An exposed β-sheet poses an awkward chemical problem for a binder. Nonpolar side chains, bare glycines and charged groups lie close together, and covering the first risks stripping water from the last without offering a partner in return. The surface considered here belonged to a DUF3426 domain-containing protein from unclassified Candidatus Omnitrophota, and the sequence used may represent only one of its domains.

Target sequence: MDFESFPDIENFQKLPHQVLIKGGVPSYESGKGAELRGIVINNIGNQIGQLRVHLVLFDENRIPVFSTSAVPEPSVLPQGGIGAFMFELKDYPKAIEDHYLYTSWRFQDE

Starting sequence of the 64-residue, two-helix minibinder: SRWKRLKPILREMKPEIKALLKKAKAEAEDEDEDDGHHGHGEDNKDLIKILTNALEHIEEQLAQ

Backbone model:
Amino acid sequence: MDFESFPDIENFQKLPHQVLIKGGVPSYESGKGAELRGIVINNIGNQIGQLRVHLVLFDENRIPVFSTSAVPEPSVLPQGGIGAFMFELKDYPKAIEDHYLYTSWRFQDE
Amino acid sequence: SRWKRLKPILREMKPEIKALLKKAKAEAEDEDEDDGHHGHGEDNKDLIKILTNALEHIEEQLAQ
Repeated sequence: MDFESFPDIENFQKLPHQVLIKGGVPSYESGKGAELRGIVINNIGNQIGQLRVHLVLFDENRIPVFSTSAVPEPSVLPQGGIGAFMFELKDYPKAIEDHYLYTSWRFQDE
Repeated sequence: SRWKRLKPILREMKPEIKALLKKAKAEAEDEDEDDGHHGHGEDNKDLIKILTNALEHIEEQLAQ
């Protein structure tokens, strides 16, 4: 399964100035829920806040079947800062085939 | 406080970052042979720098 991803560390071409995501290995065990952990890196030249990581889950037909968000720790990142995030989904839809991560944020004065 | 949640995740992500960095360095060497002499190792330069800095950040946090 192949989804167009937002800029993340796994894209080895030129990386733009942006918030980068590296997700760990997701768990999609049937009947046990889902777990996905990772980091975000502020590769923008300024401090950012109101940072959220958004998760979308897809079935085998590429239909989004669930979405949620998490606030990384820390949630205010200076230039070059790293935040950690975690998703634990206990009532996970059993037809999940893939996932997608993206961020929302705003510049925040220092 | 924040390192209680951060350290376990950083510990989990450290080997992932190391693997990506190793792959990026290896691909920079292979690109000279793969695409018929383009010589554009610079395409991986930013990625290698970002991954190196991220790994240093992770190691600093884990050492606290």

All structures and binding outcomes below were computed, and none was measured. Each variant was made from, and compared with, the best design so far, called the working design. The starting binder could not be placed on the target with confidence.

Variant 1 swapped M to Q at position 13, E to A at position 27 and I to Y at position 50. Computationally, it bound less favorably than the working design. The swaps made the first helix more polar at one point, removed a charge from it, and put an aromatic ring on the second. Neither binder had a reliable placement, so contacts could not explain the difference.

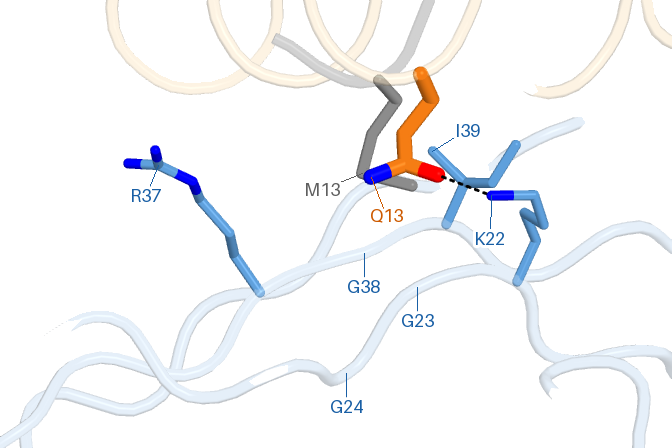
M to Q at binder position 13 near target K22, R37 and I39, with the old side chain gray, the new one orange and target residues blue. In every panel, a dashed line is a polar contact in that particular model; the discussion ignores those that don't recur across predictions.

Variant 2 carried E to Q at position 27, D to E at position 30 and L to E at position 47. With these swaps, the binder was predicted to bind less tightly. Its placement remained uncertain, although trading a leucine for a carboxylate may have cost the second helix useful nonpolar surface.

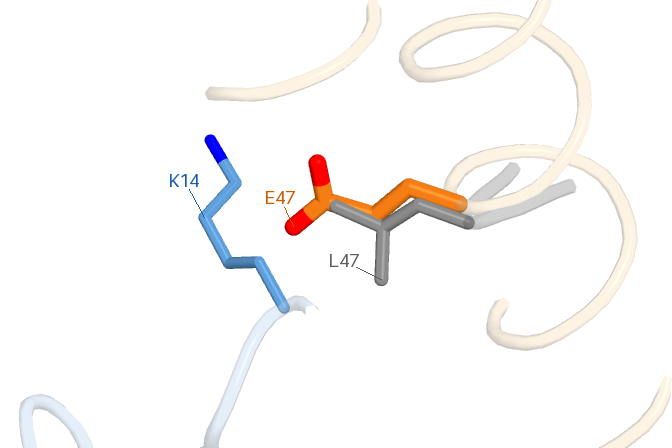
L to E at position 47 near target K14, with the old binder laid onto the new pose.

In variant 3, R to F at position 2, I to Y at position 17 and I to S at position 58 were together predicted to be unfavorable. Two new rings on the first helix and a smaller, polar residue on the second again yielded no dependable complex to interpret.

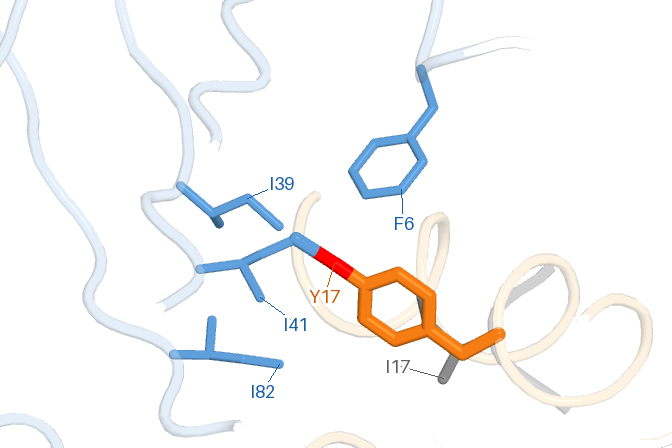
I to Y at position 17 near target F6, I39, I41 and I82, with the old binder laid onto the new pose.

Under the swaps of variant 4, I to L at position 50, N to S at position 53 and I to L at position 58, predicted binding was greatly improved. A defined interface emerged. On the second helix, L50 lay against target L15, I41 and N43, S53 hydrogen-bonded to the backbone of target G80, and L58 rested on target I82. Leucine branches farther from the backbone than isoleucine and favors helices more, while a short serine could plausibly approach a glycine closely. No single swap could be credited, and all three entered the working design.

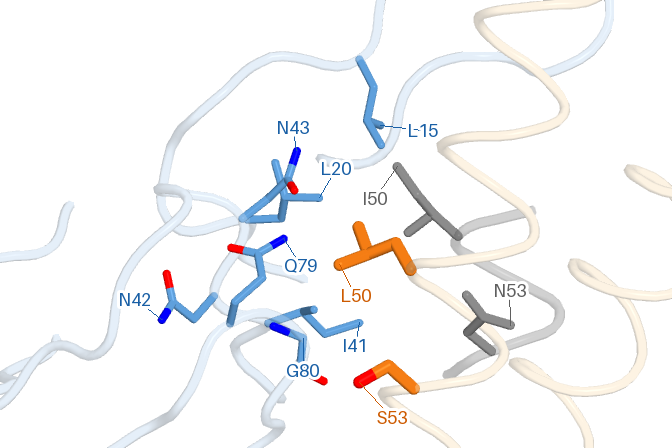
I to L at position 50 and N to S at position 53, near target L15, I41, N43 and G80.

Variant 5 introduced E to K at position 12, E to D at position 16 and L to I at position 50. Binding after these swaps was predicted to be sharply reduced, and the binder lost its defined placement. Its E12 had formed a salt bridge with target R37, which lysine would be expected to repel, and its E16 had touched target F3. Charge reversal and the return of a β-branched residue at position 50 were both plausible causes.

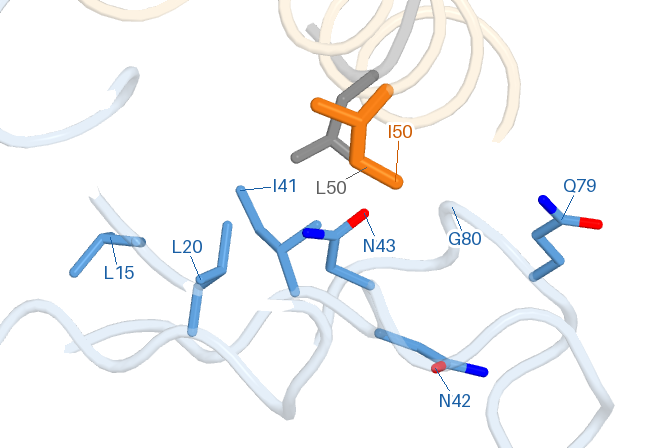
L to I at position 50, near target L15, I41 and N43.

Variant 6, with L to M at position 6, I to V at position 9 and I to L at position 17, bound comparably to the working design in the calculations. M6 kept the leucine's contacts with target E73, A84, F85 and M86, and V9 still met target R37, G38 and A84. Residue 17 left target F3 and only grazed I39, I41 and I82. These conservative swaps seemed to be accommodated, but none was retained.

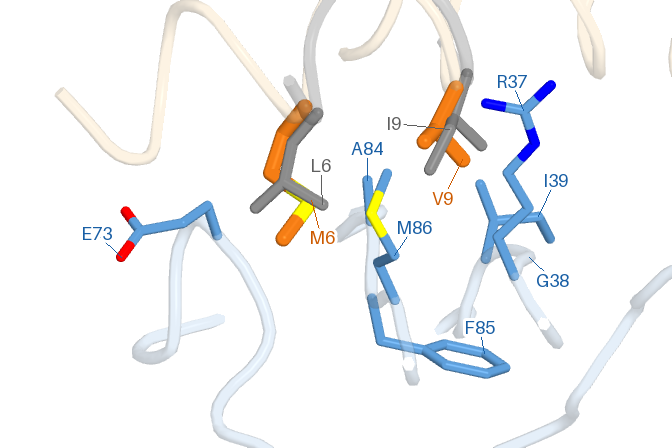
I to V at position 9 and L to M at position 6, near target R37, G38, E73, A84, F85 and M86.

Variant 7 combined M to F at position 13, I to L at position 17 and L to D at position 20. With them, the binder was expected to bind more tightly. All three original residues had touched target F3. Now F13 covered target K22, G38 and I39, L17 met K22 and I39, and D20 formed a salt bridge with K22 while touching target I9. A flat ring suits the space above a glycine, and the lysine seemed to gain both nonpolar cover for its stem and a counter-charge for its tip. The three swaps were carried forward together.

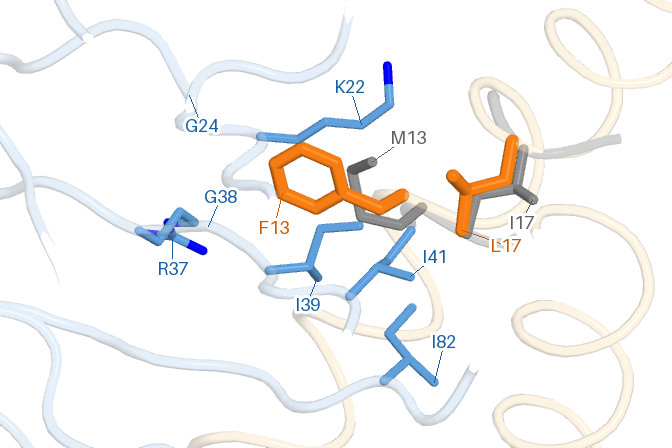
M to F at position 13 and I to L at position 17, near target K22, G38 and I39.

For variant 8, R to K at position 2, L to F at position 17 and L to Y at position 50 were computed to be strongly unfavorable. No reliable complex remained. The binder's R2 had paired with target E73 and hydrogen-bonded to the backbone of V71 and P72, a network that lysine's single amino group would struggle to reproduce. The two rings may also have crowded sites that leucines had filled.

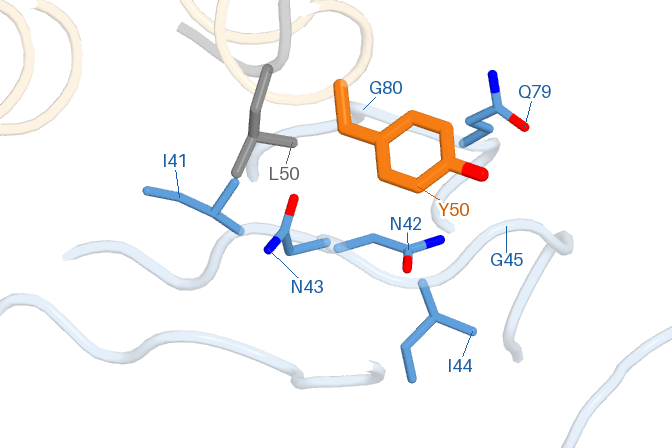
L to Y at position 50, near target I41, N43 and G80.

Under R to Y at position 2, E to D at position 27 and A to E at position 54, the predicted binding of variant 9 was severely impaired. Its position on the target became uncertain. Tyrosine gave up the charge that had paired with target E73, and residue 27, previously near target E10, stayed acidic. The binder's A54 had sat against target I41 with a backbone hydrogen bond to G80, probably too close a fit for glutamate.

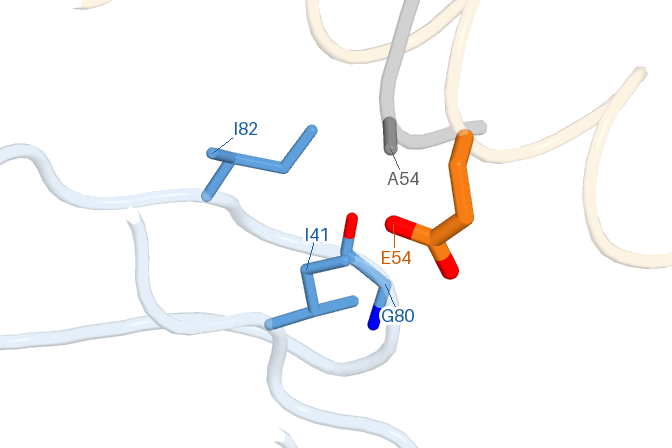
A to E at position 54, near target I41, G80 and I82.

Variant 10 made the swaps D to N at position 43, L to D at position 50 and S to N at position 53. Modelled binding afterwards was much reduced. N43 of the binder moved from target F12 to a hydrogen bond with Q13. D50 bonded to the backbone of target L15 but left I41, and N53 found no lasting partner. The binder's L47 also lost target F6 and F12. The new polar bonds apparently did not repay the lost packing and the serine's bond to target G80.

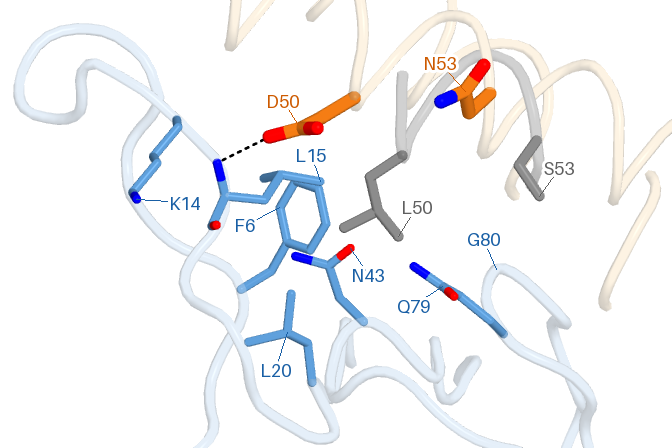
L to D at position 50 and S to N at position 53, near target L15, N43 and G80.

Computationally, variant 11, carrying R to K at position 5, L to E at position 50 and S to P at position 53, bound far less favorably than the working design. It could not be placed reliably. Lysine kept the charge with which R5 had paired with target E88, so the other swaps seemed likelier causes. Glutamate brought a charge where leucine had met target L15 and I41, and proline both removed the serine hydroxyl and could distort the helix.

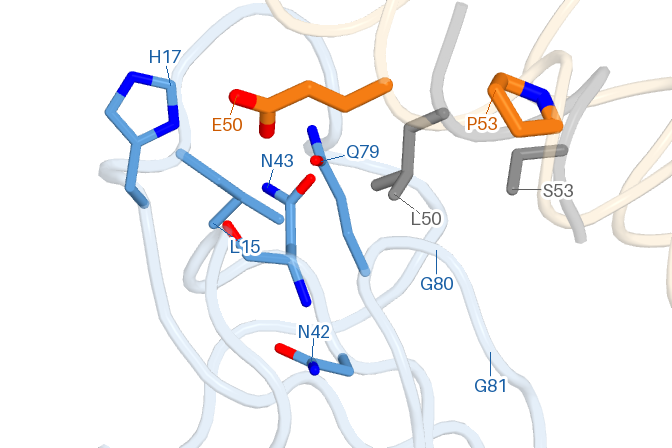
L to E at position 50 and S to P at position 53, near target L15, N43 and G80.

With W to Y at position 3, L to E at position 6 and N to A at position 44, variant 12 was predicted to bind about as tightly as the working design. Y3 lost the tryptophan's contact with target E73, E6 kept only E73 of the leucine's four partners, and residue 44 still just brushed target F12. The contacts did not explain why losing so much packing cost so little. The swaps were not kept.

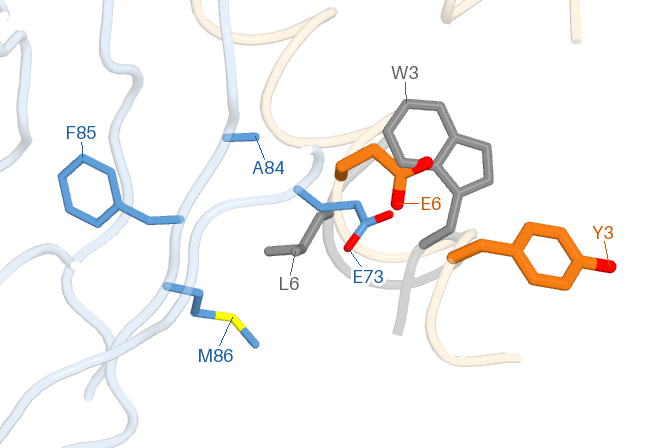
L to E at position 6 and W to Y at position 3, near target E73, A84, F85 and M86.

In variant 13, I to M at position 9, F to Y at position 13 and Q to L at position 61 had essentially no net effect on predicted binding. M9 retained target R37 and M86 but left G38 and A84. Y13 still covered target G38 and I39, though no longer K22, and L61 touched target P74 as glutamine had. The preserved ring may have mattered more than these details, and the working design was unchanged.

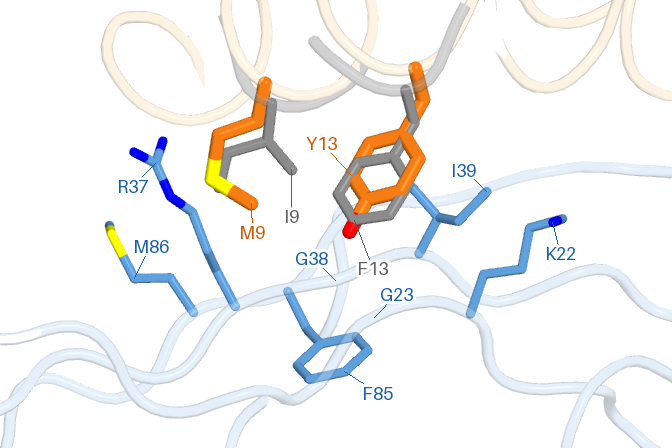
I to M at position 9 and F to Y at position 13, near target R37, G38, I39 and M86.

Under the swaps of variant 14, F to W at position 13, L to F at position 17 and A to I at position 54, computed binding was heavily impaired. W13 lost target G38, F17 shifted from target K22 toward F6, I41 and I82, and I54 reached target I82 but lacked alanine's backbone bond to G80. The binder's E16 also lost its salt bridge with target K22. Three larger side chains added nonpolar contacts, yet probably prevented the helices from seating as before.

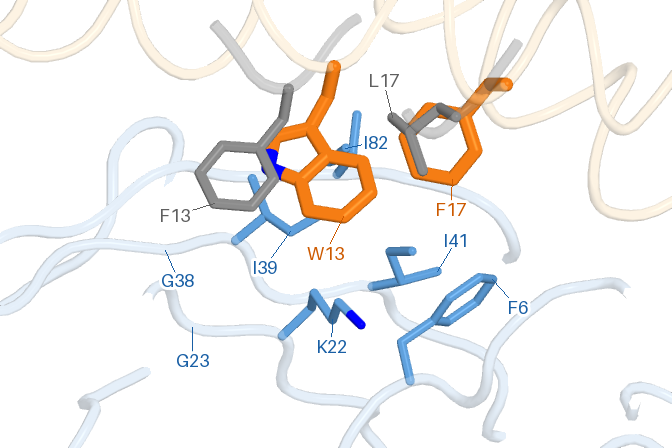
F to W at position 13 and L to F at position 17, near target F6, K22, I39, I41 and I82.

Variant 15 swapped N to M at position 44, L to V at position 47 and L to N at position 50. Binding after these changes was predicted to be much weaker. The binder's L47 had nestled among target F6, I9, F12 and L15, whereas valine reached only Q13, which M44 merely grazed. N50 hydrogen-bonded to target N43 but gave up L15 and I41, and the binder's S53 lost its bond to target G80. The second helix seemed to have lost much of its hydrophobic footing.

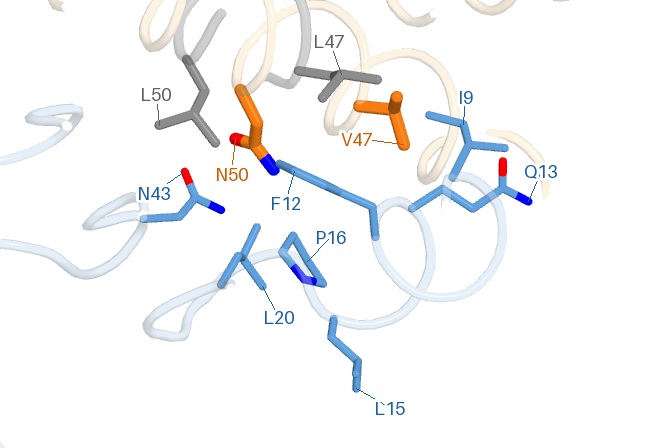
L to N at position 50 and L to V at position 47, near target I9, F12, Q13, L15 and N43.

Variant 16, bearing E to A at position 12, E to D at position 27 and L to Y at position 50, bound far less favorably in the calculations. It had no dependable placement. Alanine could not maintain the salt bridge with target R37, and tyrosine again replaced the leucine beside target L15 and I41. Each variant with this tyrosine had fared poorly, which suggested a misfit, although other swaps always accompanied it.

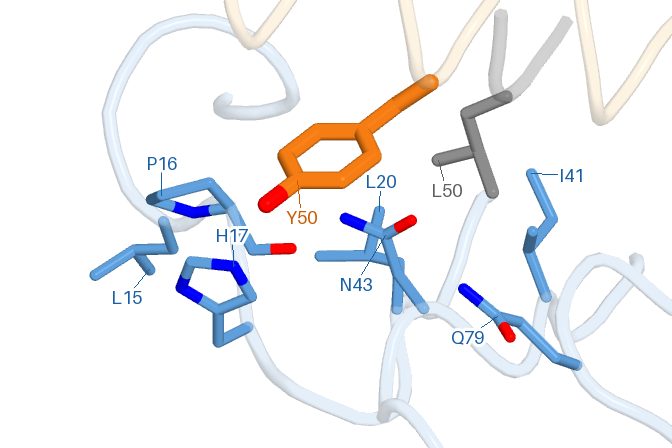
L to Y at position 50, near target L15, L20, I41 and N43.

With L to M at position 6, L to E at position 47 and H to R at position 57, variant 17 was predicted to bind much less tightly. M6 kept most of the leucine's contacts and had been tolerated in variant 6. R57 moved from target G81 to P78 and a backbone bond with Q79. E47 made only glancing contact with target L15, and the binder's L51 lost target F6. Withdrawal of leucine from the target's nonpolar loop was the likeliest explanation.

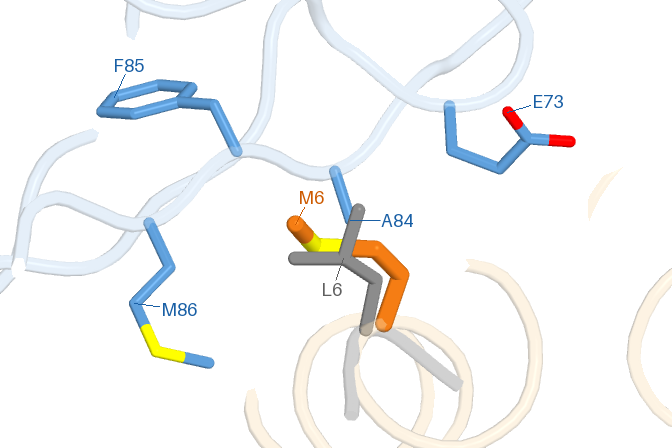
L to M at position 6, near target E73, A84, F85 and M86.

The best design overall was therefore variant 7, which combined F13, L17 and D20 with the L50, S53 and L58 of variant 4. It had a confidently modelled interface and was predicted to bind far better than the starting binder.

Final sequence: SRWKRLKPILREFKPELKADLKKAKAEAEDEDEDDGHHGHGEDNKDLIKLLTSALEHLEEQLAQ

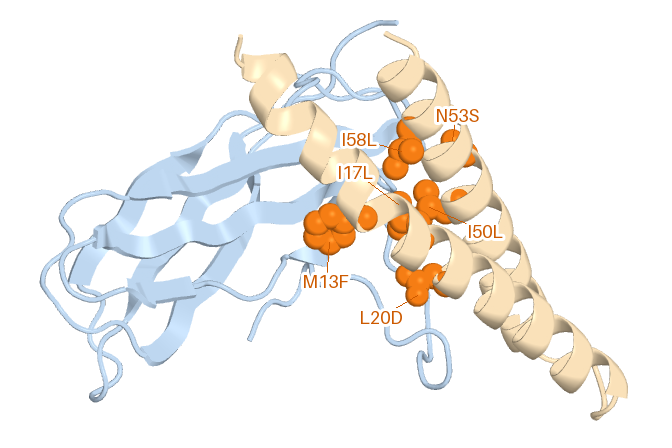
The final complex, with the target pale blue, the binder pale orange and side chains that differ from the start as orange spheres.

Although the swaps were never tested singly, the predictions favored a consistent arrangement. On the binder's second helix, they favored leucines at positions 47 and 50, against the target's F6, I9, F12, L15 and I41, and at position 58, against I82. Small residues, S53 and A54, suited the close approach to the backbone of target G80. On the first helix, they favored a single aromatic ring at position 13 over target G38 and I39, with leucine at position 17. Complementary charges bordered this core: binder E16 and D20 with target K22, E12 with R37, R2 with E73, and R5 with E88. Binder positions 3, 6, 9, 44 and 61 appeared more forgiving. The predictions argued against polar, aromatic or β-branched replacements at position 50, a shorter or acidic residue at position 47, added bulk at positions 17, 53 and 54, and exchanging nonpolar packing for isolated hydrogen bonds.